Client: My target is an Hpt domain-containing protein from Desulfovibrio, possibly just one domain of it, and my binder is a nanobody.

Target sequence: MSAAVRVDPSLAGILPRYLEICRAESAALLEAALNRDLESTRLLGHRLKGSGASYGLAEISRLGGEAEAASLAGDRARVLALSGELARYLENLDVICGEDACKS

Starting nanobody: QVQLVESGGGSVQPGGSLRLSCVVSGYTFKNALMGWFRQVPGKGLEWVSGIGVKGGPAYYADSVKGRFTISQDNAKNTVYLQMNSLKPEDTAMYYCAALGLLGGGRRGLHYWGKGTQVTVSS

Predicted complex (target, then binder):
């Protein structure tokens, strides 16, 4: 199920690049967790936590914060799950700027 | 267009076995990481297992080690999850996912199947 998320139209020009970065970071989370590198997963989670809300994408900030917390707790399995949740969220995301989809 | 199709789900009694398949079409994943996730309704996604499709290692969540085996057949573009000694807590929708290349050589988890249901009940 995809969910529409409404963002400020002024973000339309930069949002595609931000989302591309988030997709890359979801893969980086998975790879780092598989390699037991929870320092890297903490840093990736922290970045996602700090940036998602600024783009009107609070779910990215929530998942990033949970990934950071799981990393600090040493919970590798949770980080692996969160990488999948973030990736699936991004794949199904439908972003709306006003009445139209945001475009780059 | 890349498609992942899961199959092999079903209902079994505790202690039983099932073999899940994930057939990939529209792309050859010689350099991709494939994985299985599962989800119980009302709960979050759980990572289960992963495999590097070009001779990379197999990975397992602690909850399934010793019971599940991931493998692949490159000639058929298929990844398998052999699930033995199944328990009620393994009941979930199982999703196959593949780490693919984004444009410009970037990586991302953006190929997902629709899922196949596994139910383990006495």
């Amino acid at each position: 199920m995809s969910a529409a998320v409404r963002v400020d139209p002024s973000l339309a020009g930069i949002l595609p690049r931000y989302l591309e970065i988030c997709r890359a970071e979801s893969a980086a989370l998975l790879e780092a967790a598989l390699n037991r590198d929870l320092e890297s997963t903490r840093l990736l989670g922290h970045r996602l936590k700090g940036s998602g809300a600024s783009y009107g994408l609070a779910e990215i900030s929530r998942l990033g914060g949970e990934a950071e917390a799981a990393s600090l707790a040493g919970d590798r399995a949770r980080v692996l799950a969160l990488s999948g949740e973030l990736a699936r969220y991004l794949e199904n995301l439908d972003v709306i700027c006003g009445e139209d989809a945001c475009k780059s | 267009q890349v498609q992942l199709v899961e199959s092999g789900g079903g209902s079994v009694q505790p202690g039983g076995s099932l073999r899940l398949s994930c057939v990939v079409s529209g792309y050859t994943f010689k350099n991709a990481l494939m994985g299985w996730f599962r989800q119980v309704p009302g709960k979050g996604l759980e990572w289960v297992s992963g495999i590097g499709v070009k001779g990379g290692p197999a990975y397992y969540a602690d909850s399934v080690k010793g019971r599940f085996t991931i493998s692949q057949d490159n000639a058929k573009n298929t990844v398998y999850l052999q699930m033995n000694s199944l328990k009620p807590e393994d009941t979930a929708m199982y999703y196959c996912a593949a780490l693919g290349l984004l444009g410009g050589g970037r990586r991302g988890l953006h190929y997902w199947g629709k899922g196949t249901q596994v139910t383990v009940s006495s």

Where is the site?

Consultant: On a helical surface formed by target residues from R23 to N35 and from R76 to E91. Numbering is sequential along each chain, with no antibody scheme. All structures and outcomes here come from computation, not experiment. Each design makes swaps in the template, the best nanobody so far.

Client: Does L99P with R106M compromise recognition of the target?

Consultant: Yes, predicted recognition is severely compromised. In the template's CDR3, L99 rests on target A27 and E31, while R106 sits near the like-charged target R17. The variant has no reliable pose. Proline may distort the loop, but neither swap is tested alone.

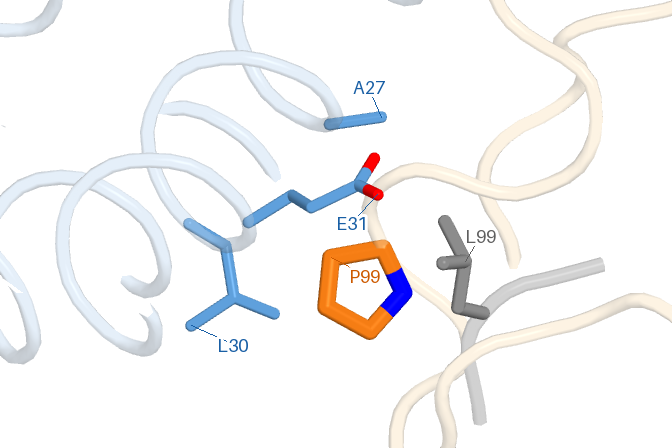
L99P near target A27, L30 and E31, with the old side chain gray, the new one orange and target residues blue. Only one of the repeated predictions is pictured each time, with dashes for its possible hydrogen bonds; a bond that most other predictions lack is treated as absent in the text.

Client: Would you be able to tell me whether R107L with L109N damages the interface?

Consultant: Yes, binding likely suffers badly. In CDR3, R107 forms a salt bridge with target E31, and L109 lies against target L30 and A87. No convincing pose remains, perhaps because a charge pair and a hydrophobic contact go together.

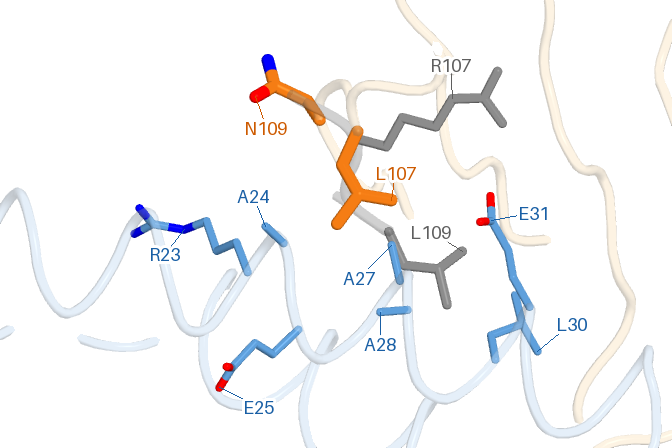
R107L and L109N, laid onto the template's pose, near target A27, L30 and E31.

Client: Does the Y59F, R107Y variant bind less or more avidly than the template?

Consultant: Far less avidly, by prediction. Y59, in CDR2, leans on target L34, and the variant cannot be placed with confidence. Phenylalanine keeps the ring, whereas tyrosine cannot replace R107's charge, so I suspect the lost bridge to E31.

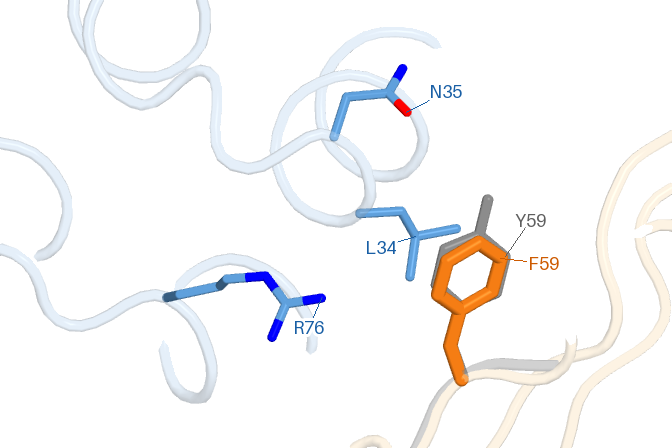
Y59F, laid onto the template's pose, near target L34, N35 and R76.

Client: Is R106Q with H110Y an improvement over the template?

Consultant: No, it's a predicted step backward. Q106 sheds the charge near target R17 and makes no lasting contact. In CDR3, H110 only grazes target E91, while Y110 reaches S26, A27 and A87. Both changes look helpful, so the contacts don't explain the decline.

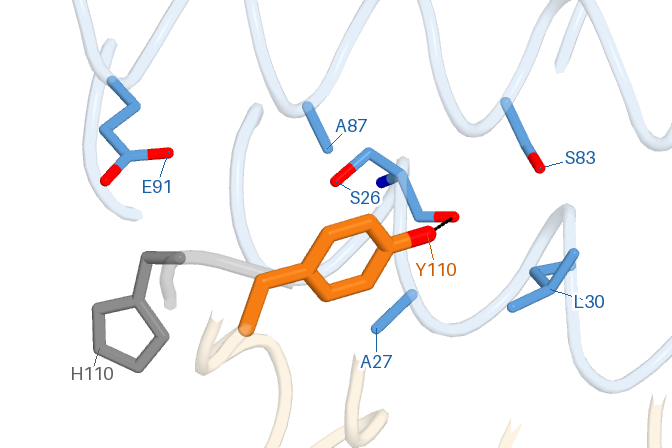
H110Y near target S26, A27, A87 and E91.

Client: I'm worried Y59L with R106S might wreck binding. Should I be?

Consultant: Yes, binding is predicted to worsen sharply, with no dependable pose. The ring against target L34 is gone, which may matter. Every design replacing R106 has also lost ground despite removing an apparent repulsion, though always alongside another swap.

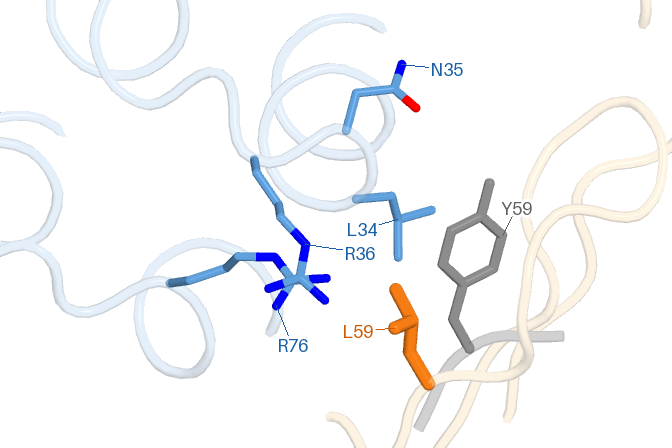
Y59L near target L34, N35 and R76.

Client: Does L102G with L109P compromise recognition?

Consultant: Yes, modelled recognition is compromised. In CDR3, L102 touches target R23, and L109 meets L30 and A87. Neither replacement holds a contact, and the pose shifts. Glycine and proline may also reshape the loop.

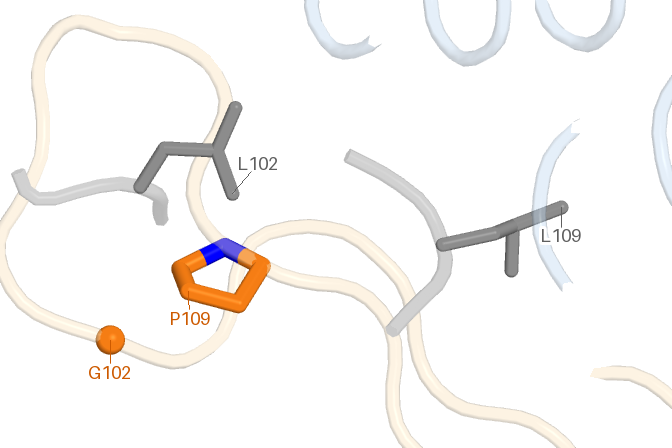
L102G and L109P, with the old binder laid onto the new pose and no target residue close enough to draw.

Client: Does L33F with V53T damage the interface?

Consultant: Yes, binding likely suffers greatly. L33, in CDR1, nestles against target L30 and L34, while V53, in CDR2, has no regular partner. The variant finds no trustworthy pose, so the contacts can't say which swap is responsible.

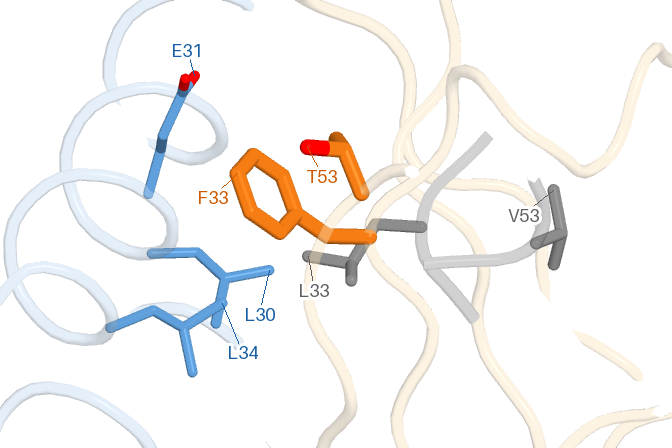
L33F and V53T near target L30, E31 and L34.

Client: May I ask whether the L33Y, H110F variant binds less or more avidly?

Consultant: More avidly, in the model, and it becomes the template. Y33 keeps the contacts with target L30 and L34, although binder W47 loses L34. Where histidine brushed E91, F110 spreads over target S26, L30, S83 and A87. A nonpolar ring plausibly suits that patch of leucine and small residues, but the swaps share the credit.

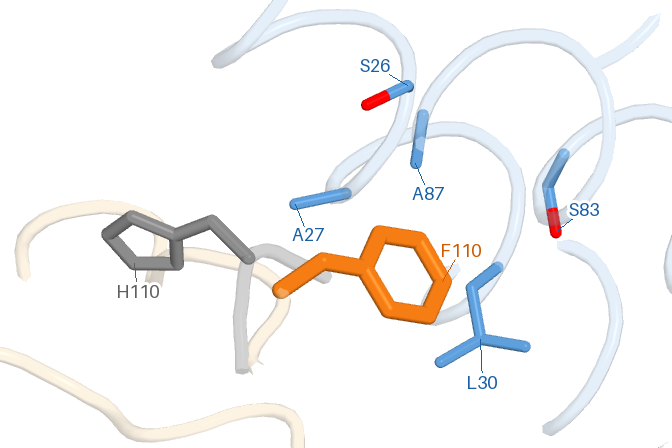
H110F, with the old binder laid onto the new pose, near target S26, L30, S83 and A87.

Client: Is R107Y with F110L an improvement?

Consultant: No, it's a step backward in the prediction. In this template R107 merely touches target A28, and Y107 adds A27 and a hydrogen bond to E31. However, L110 keeps only A87, suggesting that leucine covers too little of the ring's patch.

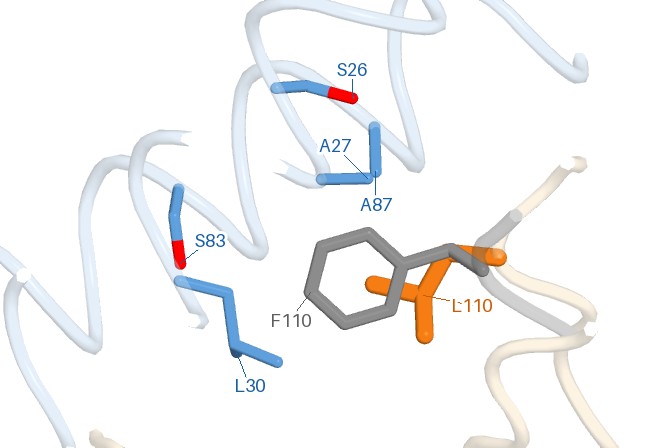
F110L near target S26, L30, S83 and A87.

Client: Should I worry about Y59F with R107K?

Consultant: No, the pair seems to leave predicted binding alone, and the template stays. F59 keeps target L34 but loses R76, and K107 lets go of A28. Neither the hydroxyl at 59 nor the arginine at 107 appears essential here.

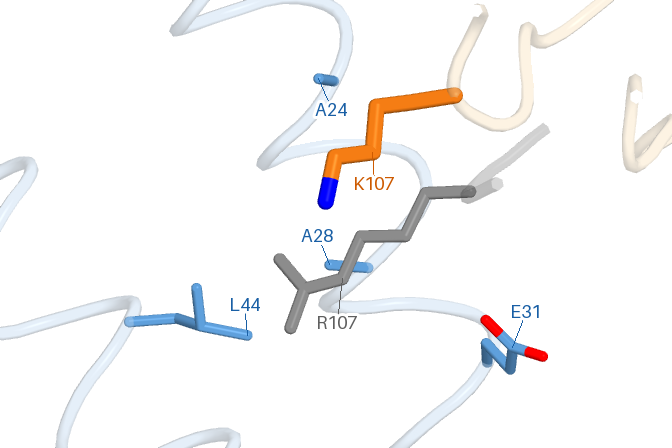
R107K near target A24, A28 and E31.

Client: Does G52R with G55S compromise recognition?

Consultant: No, predicted recognition improves, and both swaps enter the template. Neither CDR2 glycine has a stable target contact, nor does S55, but R52 forms a salt bridge with target E31. That charge pair is the likeliest reason, though serine could influence the loop.

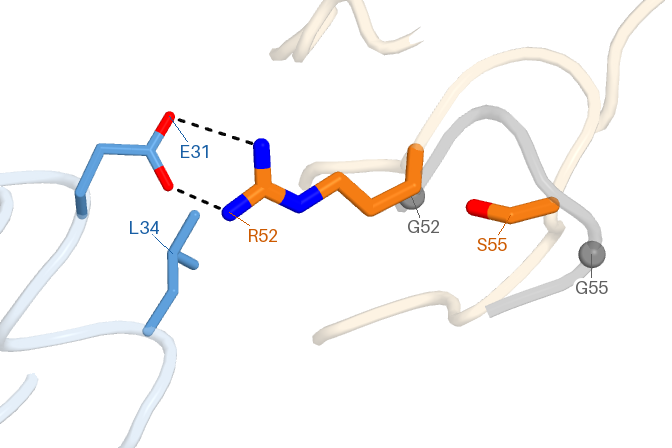
G52R and G55S near target E31 and L34.

Client: Can you tell me whether A58T with L109E damages the interface?

Consultant: No, it likely benefits binding, and both are carried forward. Position 58, in CDR2, has no persistent contact before or after. L109, by now resting on target R23, gives way to a glutamate with no settled partner. Long-range attraction to R23 is conceivable, but the contacts don't account for the gain.

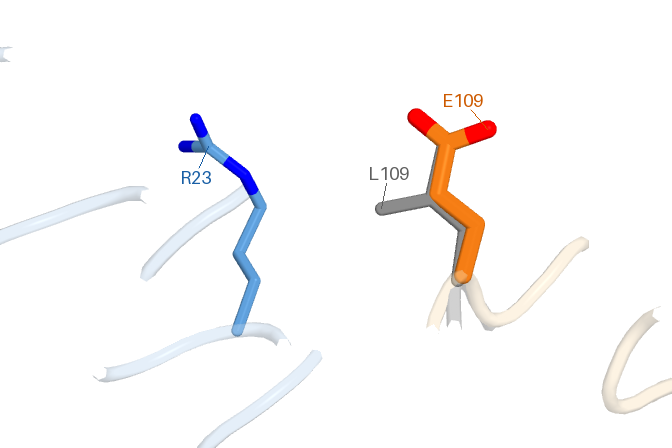
L109E near target R23.

Client: Does the Y59L, L102F variant bind less or more avidly?

Consultant: Less avidly, as modelled. L59 trades target L34 for R76, while neither residue at 102 engages the target in this setting. Since phenylalanine at 59 keeps L34, I infer that a ring reaches it better than leucine does.

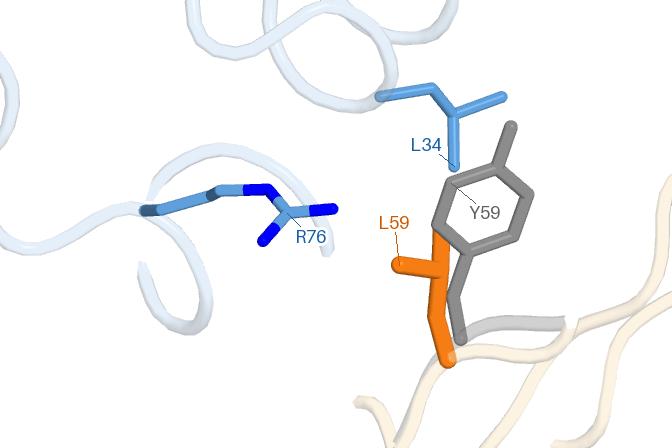
Y59L near target L34 and R76.

Client: Is Y33N with F110Y an improvement?

Consultant: No, it's a large predicted step backward. N33 hydrogen-bonds to target E31 but abandons L30 and L34. Y110 retains target S26 and A87 while losing A27 and L30. One hydrogen bond probably cannot repay that much lost hydrophobic cover.

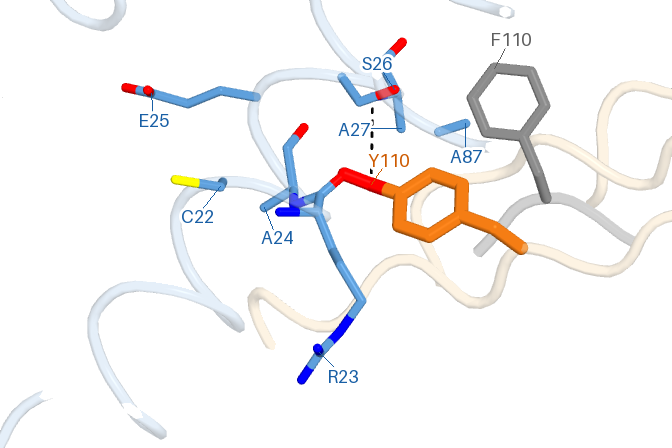
F110Y near target S26, A27 and A87.

Client: I'm worried about Y59V with L99N. Should I be?

Consultant: Yes, binding is predicted to worsen greatly. V59 only skims target L34 and R76, where tyrosine sat against L34. L99 spans target A27, L30 and E31, but N99 keeps just L30. Both replacements seem to fill their spaces poorly.

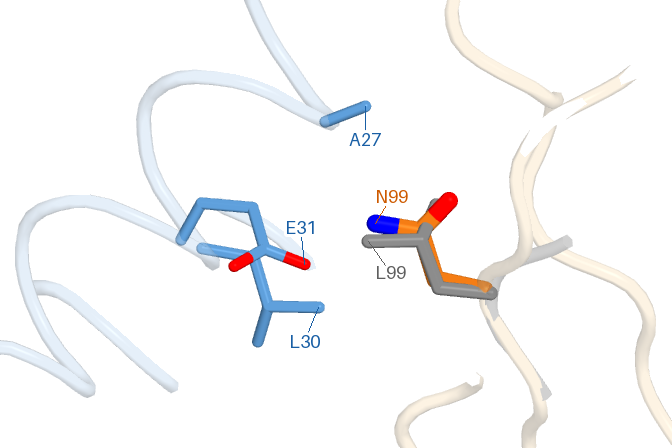
L99N near target A27, L30 and E31.

Client: Does Y33M with L99N compromise recognition?

Consultant: Yes, computed recognition is compromised. M33 preserves the contacts with target L30 and L34. N99 touches A27 and L30 and hydrogen-bonds to the A27 backbone, but loses E31. Binder W47 also gains target L34 while giving up A77 and A81. A polar amide may be unwelcome beside L30, though methionine could contribute.

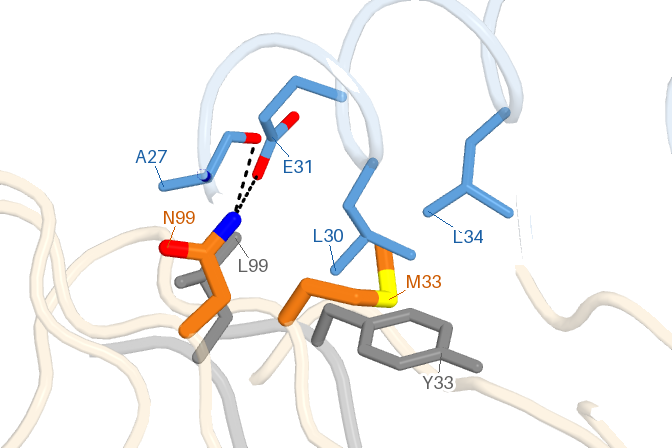
L99N and Y33M near target A27, L30, E31 and L34.

Client: Which design is best overall?

Consultant: The one carrying L33Y, G52R, G55S, A58T, L109E and H110F. It is predicted to bind far better than the start, with a confidently modelled interface.

Final nanobody: QVQLVESGGGSVQPGGSLRLSCVVSGYTFKNAYMGWFRQVPGKGLEWVSGIRVKSGPTYYADSVKGRFTISQDNAKNTVYLQMNSLKPEDTAMYYCAALGLLGGGRRGEFYWGKGTQVTVSS

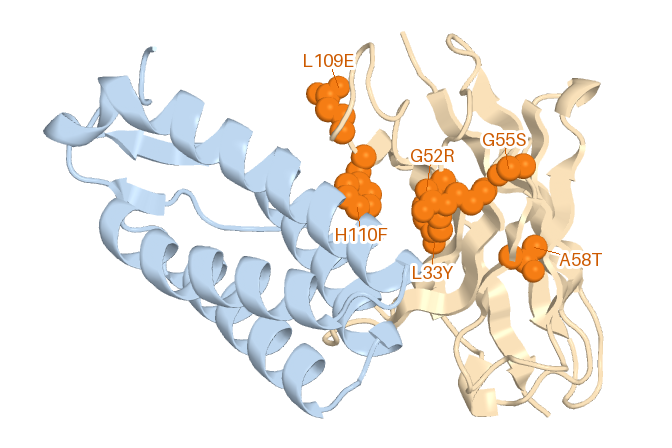
The final complex, with the target pale blue, the binder pale orange and side chains that differ from the start as orange spheres.

Client: So what does this target want from a binder?

Consultant: The predictions favor hydrophobic cover around target L30 and L34, with a positive charge for E31. On the binder, that means tyrosine at 33 across both leucines, an aromatic ring at 59 against L34, leucine at 99 over A27, L30 and E31, phenylalanine at 110 over S26, A27, L30 and A87, and arginine at 52 for the salt bridge.

Binder framework residues F37, L45, W47 and W112 cover the target stretch from A77 to R88, with a backbone hydrogen bond between L45 and target E85. They are never swapped, so their tolerance is unknown.

The predictions disfavor designs with asparagine at 33 or 99, proline at 99 or 109, leucine or valine at 59, or leucine or tyrosine at 110. Since the swaps come in pairs, each preference is an inference, but new hydrogen bonds repeatedly fail to rescue designs that give up packing.